Designing a nanobody against a Fis family regulator

The target is a Fis family transcriptional regulator from Paraburkholderia terrae.

Target sequence: MLLPLNAAAARAQSLNYHLAFAVCRSGSGKQDNFNQLTLVMYLTWLLQQRGYGALPVERYQAAEQGIESAFVRANDCGTWELTSEAAVSFEAILALHDSQLSIVPVHLIKSAEQVLMRVVAGEIPPPIPEAS

Starting nanobody, numbered sequentially rather than by an antibody scheme: QVQLVESGGGLVQAGGSLRLSCAASGSISSFSTMGWYRQAPGKQRELVAAIFKEYFITYADSVKGRFTLSRDNAKNTVYLQMNSLKPEDTAVYYCNVRGGQLYWGQGTQVTVSS

This is the structural model for those sequences.
């Protein structure tokens, strides 16, 4: 059985995402912080689809909508805001991601990151289903 | 249906600059990714830069710090500013977008002479 990240690496990765979330939640976030939230949202979803976690899809949809709303507001008004609903969803997503970092083999994390890069490049569509 | 028109290619000396444009016709607000790929003779097409959901930008390692991707939503256009060009940047540059389906432009030639 292949090994997960060592504890120091897992803690460093978790800290980066939790810091980005804290900055966004406080109202001090900027594009780079929201980009980090976008990455952890999609990575958490991709690992869940491989059997690591069971958050309802609605959590991911609300988080994604929160990111999109933050971008629209930033484009219109110059300020970045994370909605309360999105913040609740990101709390759940980050908690799940921390669990994933502790148990998911490194090669599966890297594989999911490669899929994420293909999504970003437009080679495959965004992976979270749209709300009906 | 989406039509993509690239422009801005040409011949330039090493160290010079070019600005590529890709104008998309159709609904640009439905696109999840807009970006640029390049293909040199005898090589595989490679990603140069992409913007995802209008805010997440990624670059190939070989172009970081030299190329800048930007978007003008009012004109449905994405730009690639290419500075400090090297002969290795010589290729046909293709605009691409993802809006349900993946769409490609016809390509624009960039030639960097030493």
């Amino acid at each position: 059985m292949l090994l997960p990240l060592n504890a120091a690496a897992a803690r460093a990765q978790s800290l980066n995402y939790h810091l980005a979330f804290a900055v966004c939640r406080s109202g001090s976030g900027k594009q780079d912080n929201f980009n980090q939230l976008t990455l952890v949202m999609y990575l958490t979803w991709l690992l869940q689809q491989r059997g690591y976690g069971a958050l309802p899809v609605e959590r991911y949809q609300a988080a994604e909508q929160g990111i999109e709303s933050a971008f629209v507001r930033a484009n219109d008004c110059g300020t970045w805001e994370l909605t309360s609903e999105a913040a609740v969803s990101f709390e759940a997503i980050l908690a799940l991601h921390d669990s994933q970092l502790s148990i998911v083999p490194v090669h599966l994390i890297k594989s999911a990151e490669q899929v994420l890069m293909r999504v970003v490049a437009g080679e495959i569509p965004p992976p979270i289903p749209e709300a009906s | 249906q989406v039509q993509l028109v690239e422009s801005g290619g040409g011949l330039v000396q090493a160290g010079g600059s070019l600005r590529l444009s890709c104008a998309a016709s159709g609904s640009i607000s439905s696109f999840s990714t807009m970006g640029w790929y390049r293909q040199a003779p005898g090589k595989q097409r490679e990603l140069v830069a992409a913007i995802f959901k209008e805010y997440f930008i990624t670059y190939a390692d070989s172009v970081k710090g030299r190329f800048t991707l930007s978007r003008d939503n009012a004109k449905n256009t994405v730009y690639l500013q290419m500075n400090s060009l090297k002969p290795e940047d010589t290729a046909v540059y293709y605009c691409n977008v993802r809006g349900g389906q993946l769409y490609w432009g016809q390509g624009t030639q960039v030639t960097v002479s030493s």

Every structure and outcome here is a computed prediction, and no binding has been measured.

What verdict would you give the nanobody replacements T58→N and R98→Y? Very unfavorable; predicted binding falls far below that of the starting design, which is kept. There, binder T58 rests on target V120, while binder R98 hydrogen-bonds to the target loop backbone at G122 and E123. The variant has no reliable bound structure. Tyrosine probably cannot reproduce arginine's hydrogen bonds, though either replacement could be responsible.

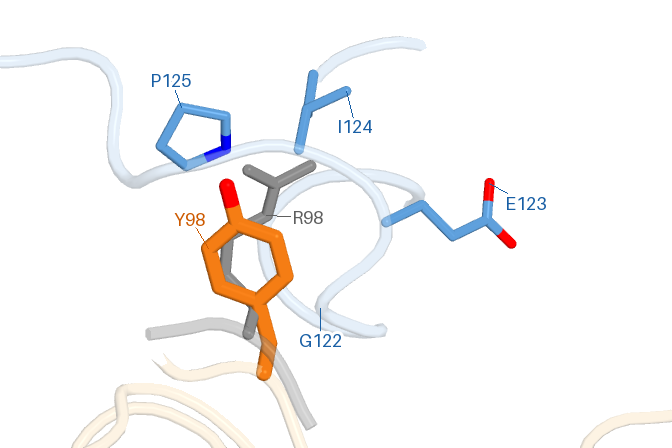
R98→Y near target G122 to P125, with the old side chain gray, the new one orange and target residues blue. Throughout, dashed lines are the polar contacts of just the one model drawn; only those that persist from model to model count as bonds in the text.

Does the variant with S32→G and F52→L gain or lose affinity? It loses a great deal of predicted affinity and is dropped. Binder S32 in CDR1 touches target P126, and binder F52 in CDR2 sits against target Y42, V119, V120 and P126. No dependable complex emerges, perhaps because leucine underfills this hydrophobic patch.

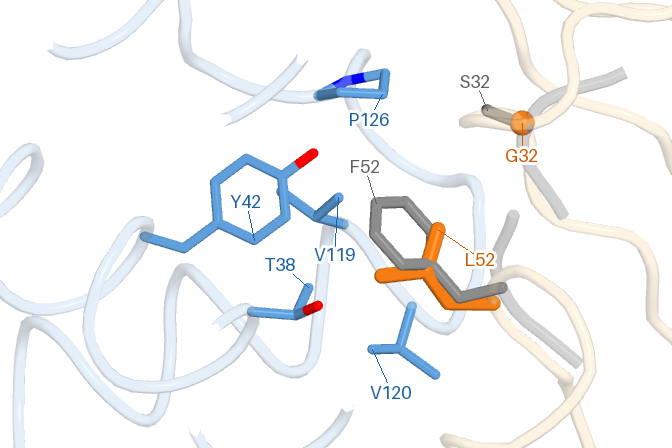
F52→L and S32→G near target Y42, V119, V120 and P126.

After I57→L and N96→L, does the binder attach better? Yes, it is predicted to, and this becomes the best design so far. Binder position 57 makes no lasting contact either way. In CDR3, L96 grazes target G122 as well as A121, while binder T33 loses a hydrogen bond. These contacts do not explain the gain.

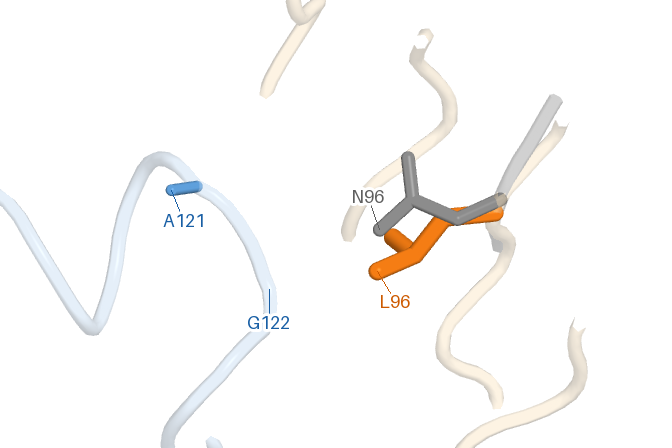
N96→L near target A121 and G122.

What's the binding verdict on F56→L with L96→Y? Unfavorable: modelled binding is weaker, so neither is kept. Binder L56 still meets target N35, L39 and V120, and binder Y96 adds a hydrogen bond to the backbone of target A121. That bond may not make up for the smaller hydrophobic surface at 56, or for binder Y37 losing its packing against target E123.

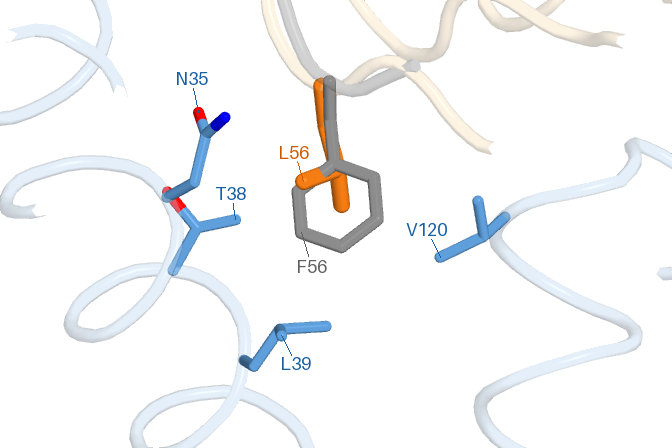
F56→L near target N35, T38, L39 and V120.

If T58→N and R98→Y were made on the best design so far, would binding suffer? Yes, predicted binding suffers badly, and the pair is dropped again. The leucines at binder positions 57 and 96 do not rescue it: with the original partners of target V120 and the loop replaced, no trustworthy complex forms.

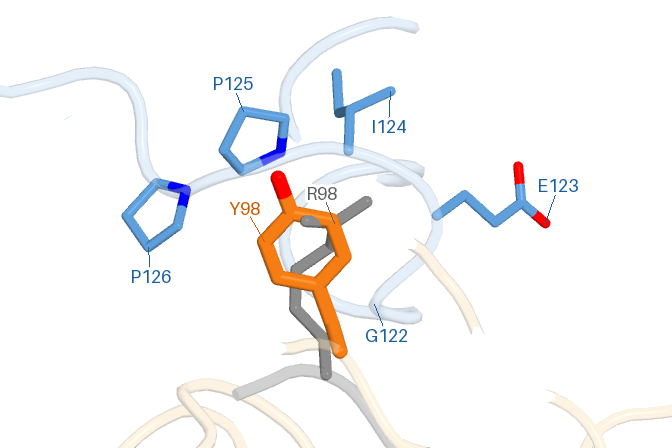
R98→Y near target G122 to P126.

Are E54→R and L57→I likely to make the binder stickier? Yes, it is expected to be stickier, and both carry forward. Binder position 54 in CDR2 lies on target F71 before and after, and the restored I57 has no lasting contact. Binder T33 and Y37 gain hydrogen bonds to the backbone of target V119 and A121, though Y37 leaves target E123. A positive charge plausibly suits the nearby target E68 better than a negative one.

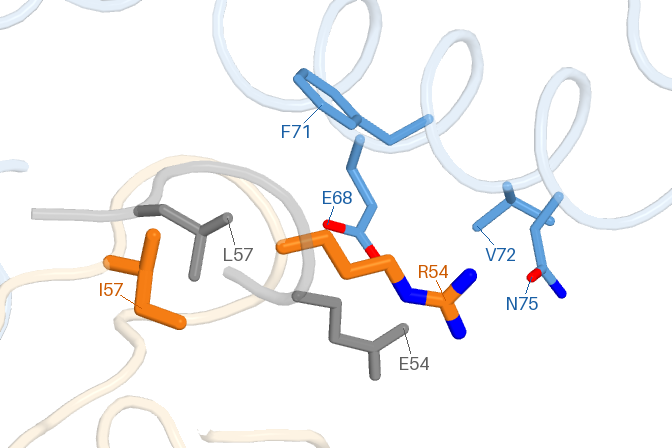
E54→R and L57→I with target E68, F71, V72 and N75.

What verdict would you give I28→T, R54→E and G99→L? Unfavorable; computed binding goes down, and none is retained. Binder positions 28 and 99 have no stable target contact before or after. Binder E54 still touches target F71, but hydrogen bonds from binder T33 to target V119 and binder Y55 to target E68 disappear as others form. This fits a preference for arginine at 54 without isolating it.

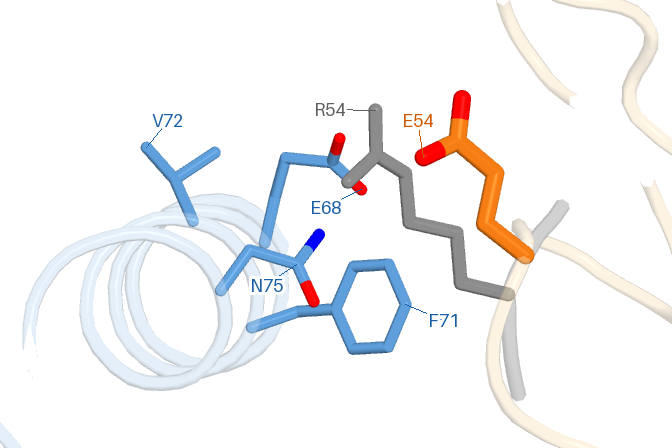
R54→E near target E68, F71, V72 and N75.

Does the T33→P and F56→W variant gain or lose affinity? Predicted affinity drops sharply, with no credible bound arrangement, and it is set aside. Binder T33 in CDR1 hydrogen-bonds to the backbone of target V119 and V120, whereas proline has no donor. Tryptophan may also crowd the space that binder F56 fills among target T38, L39, Y42, L116 and V120.

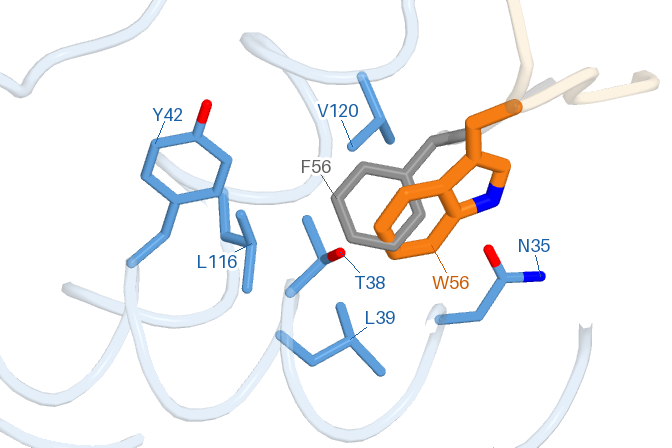
F56→W near target T38, L39, Y42, L116 and V120.

Could you say whether the binder attaches better after S32→G, Y55→F and Q101→E? Yes, it attaches better in the prediction, and all three join the best design so far. Binder F55 loses tyrosine's hydrogen bond to target E68 but still lies against T38, Y42, I67, E68 and F71, suggesting that the ring matters more than the hydroxyl. Binder G32 only brushes target P126, binder E101 makes no lasting contact, and binder R54 gains packing against target E68 and V72. No single replacement can take the credit.

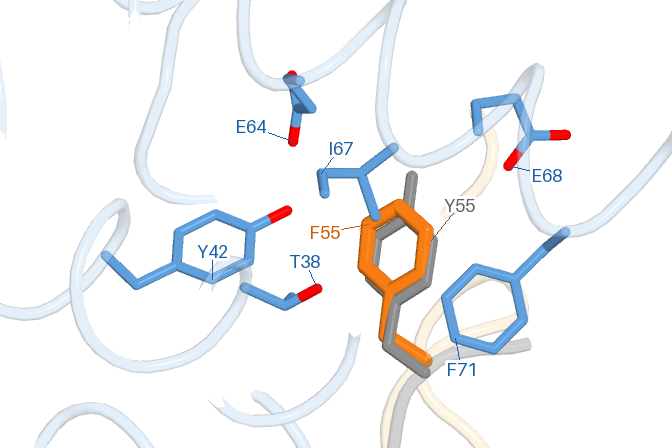
Y55→F near target T38, Y42, I67, E68 and F71.

What's the binding verdict on R54→D, F55→Y and L96→N? Unfavorable: predicted binding is much weaker, so they are discarded. Binder R54 has a salt bridge to target E68, whereas D54 loses its hold on the target, plausibly through charge repulsion. Binder Y55 hydrogen-bonds to target Q31 and T38 but leaves Y42 and E68, and binder N96 merely grazes target A121.

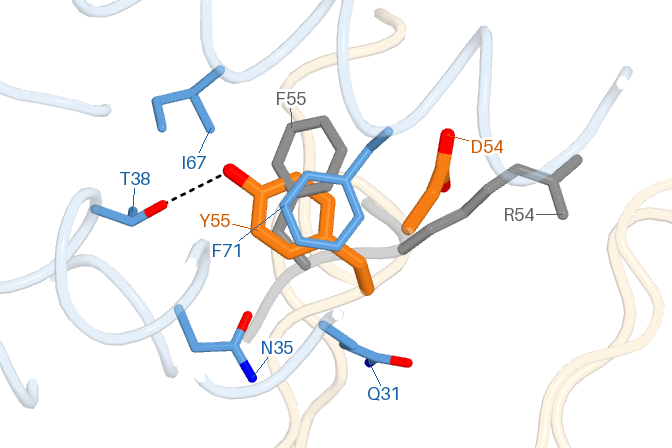
F55→Y and R54→D near target Q31, T38, I67 and F71, with the old binder laid onto the new pose.

If S30→R and F52→W were made, would binding suffer? Yes, modelled binding suffers greatly, and neither stays. Binder position 30 loses a faint contact with target E130. Binder W52 reaches target L116 but leaves P126, while binder R54, F55 and F56 each lose packing. The larger ring may be displacing its CDR2 neighbors.

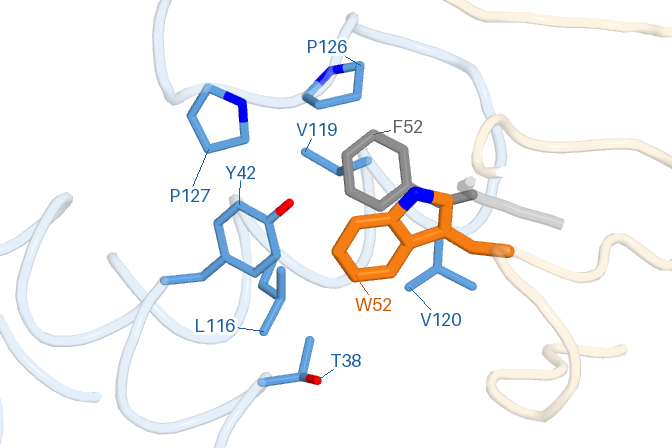
F52→W near target Y42, L116, V119, V120 and P126.

Are S29→D, K53→G and L96→D likely to make the binder stickier? No, it is expected to be far less sticky, with no reliable placement, and all are dropped. Glycine removes the salt bridge from binder K53 to target E64. Binder positions 29 and 96 have little or no contact beforehand, but added negative charge probably suits this glutamate-bearing site poorly.

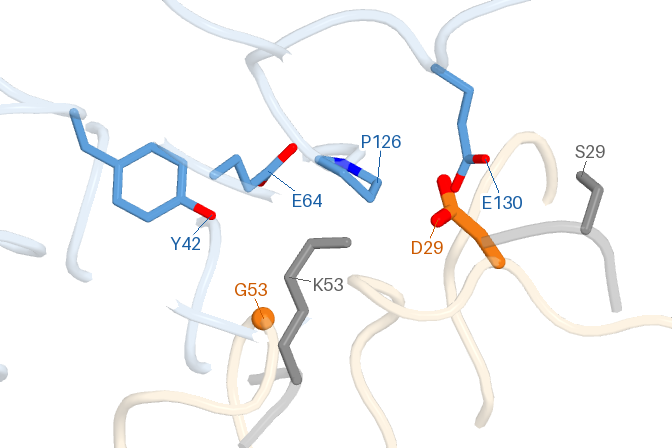
K53→G and S29→D near target Y42, E64, P126 and E130, with the variant laid onto the earlier pose.

What verdict would you give F31→Y with R98→Y? Very unfavorable; predicted binding goes far down, and the pair is rejected. Binder F31 only skims target E68, while binder R98 holds the target loop. The bound structure becomes uncertain even with binder T58 intact, which adds to the suspicion that losing the arginine is costly.

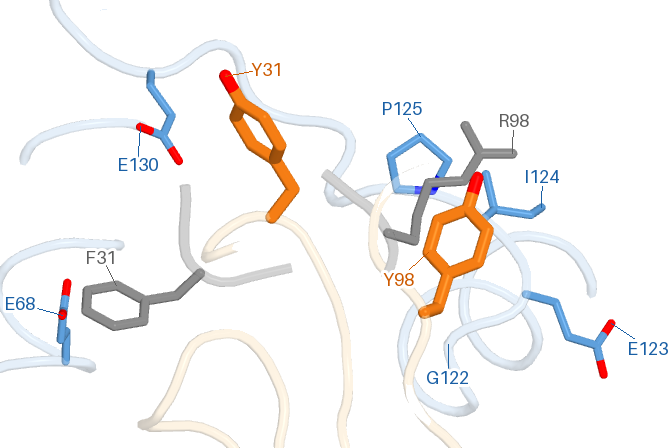
R98→Y and F31→Y near target E68, G122 to P125 and E130.

Does the G32→P and A50→V variant gain or lose affinity? It loses much of its computed affinity and is not kept. Binder V50 touches target A121 just as alanine does, but binder P32 leaves target P126, and neighboring binder T33 loses its hydrogen bonds to target V119 and V120. Proline's rigidity or valine's bulk may shift T33 out of place.

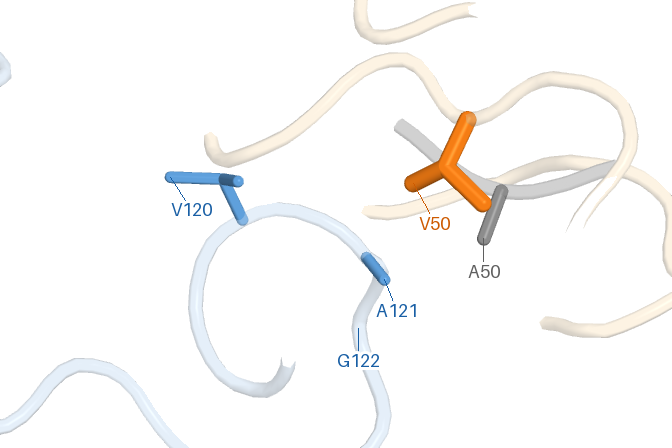
A50→V near target V120, A121 and G122.

After F31→E and R98→F, does the binder attach better? No, it is predicted to attach far less well, with no convincing complex, and both are dropped. Phenylalanine's side chain cannot donate arginine's hydrogen bonds to target G122 and E123, and binder E31 may be repelled by target E68.

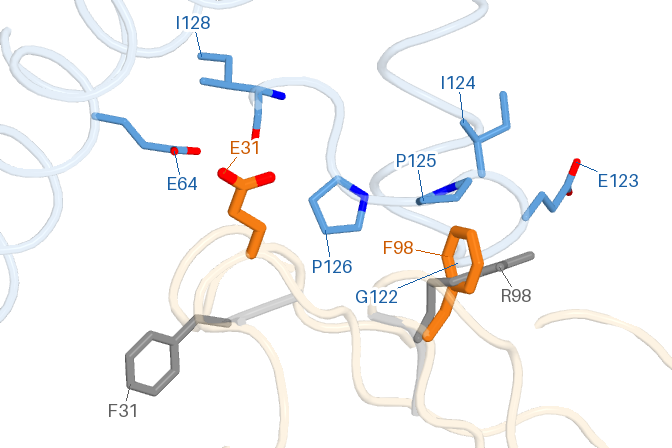
R98→F and F31→E near target E64 and G122 to P126, with the variant laid onto the earlier pose.

What's the binding verdict on K53→Y with F55→W? Unfavorable: modelled binding is much weaker, and neither is adopted. Binder Y53 trades the salt bridge to target E64 for glancing contact with E68 and F71. Binder W55 keeps target I67 and F71 but exchanges T38, Y42 and E68 for Q31 and N35, suggesting that it is too large for phenylalanine's place.

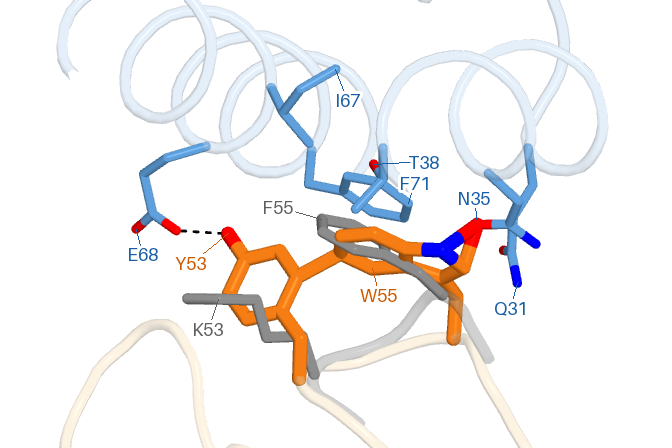
F55→W and K53→Y near target Q31, N35, I67, E68 and F71, with the old binder laid onto the new pose.

The best design overall carries S32→G, E54→R, Y55→F, N96→L and Q101→E. It is predicted to bind far better than the start, with a confidently modelled interface.

Final sequence: QVQLVESGGGLVQAGGSLRLSCAASGSISSFGTMGWYRQAPGKQRELVAAIFKRFFITYADSVKGRFTLSRDNAKNTVYLQMNSLKPEDTAVYYCLVRGGELYWGQGTQVTVSS

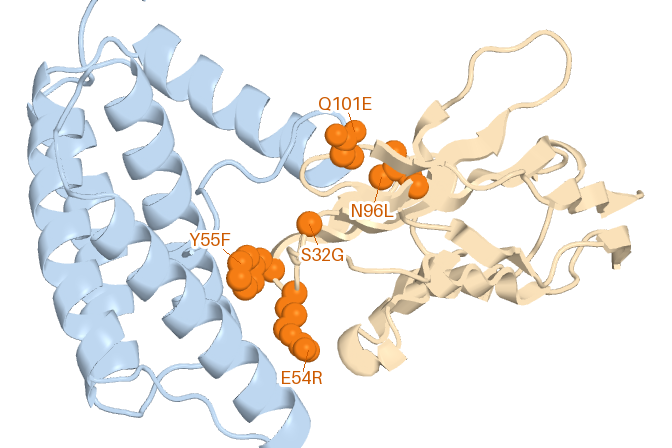
The final complex, with the target pale blue, the binder pale orange and side chains that differ from the start as orange spheres.

What does this target want from a binder? The predictions favor phenylalanines at binder positions 52, 55 and 56, covering the helical surface around target Y42, I67, F71, L116, V119 and V120. Beside them, they favor positive charges, with binder K53 and R54 pairing with target E64 and E68. Binder T33, Y37 and R98 supply hydrogen bonds to the target backbone from V119 to E123, while the small binder residues A50 and T58 rest on target A121 and V120, with binder L96 at the edge.

Because replacements come in groups, lessons for single positions are inferences. Within that limit, the predictions argue against an aromatic at binder position 98, proline at 32 or 33, an acid at 54, losing the lysine at 53, tryptophan at 52, 55 or 56, and leucine at 52 or 56.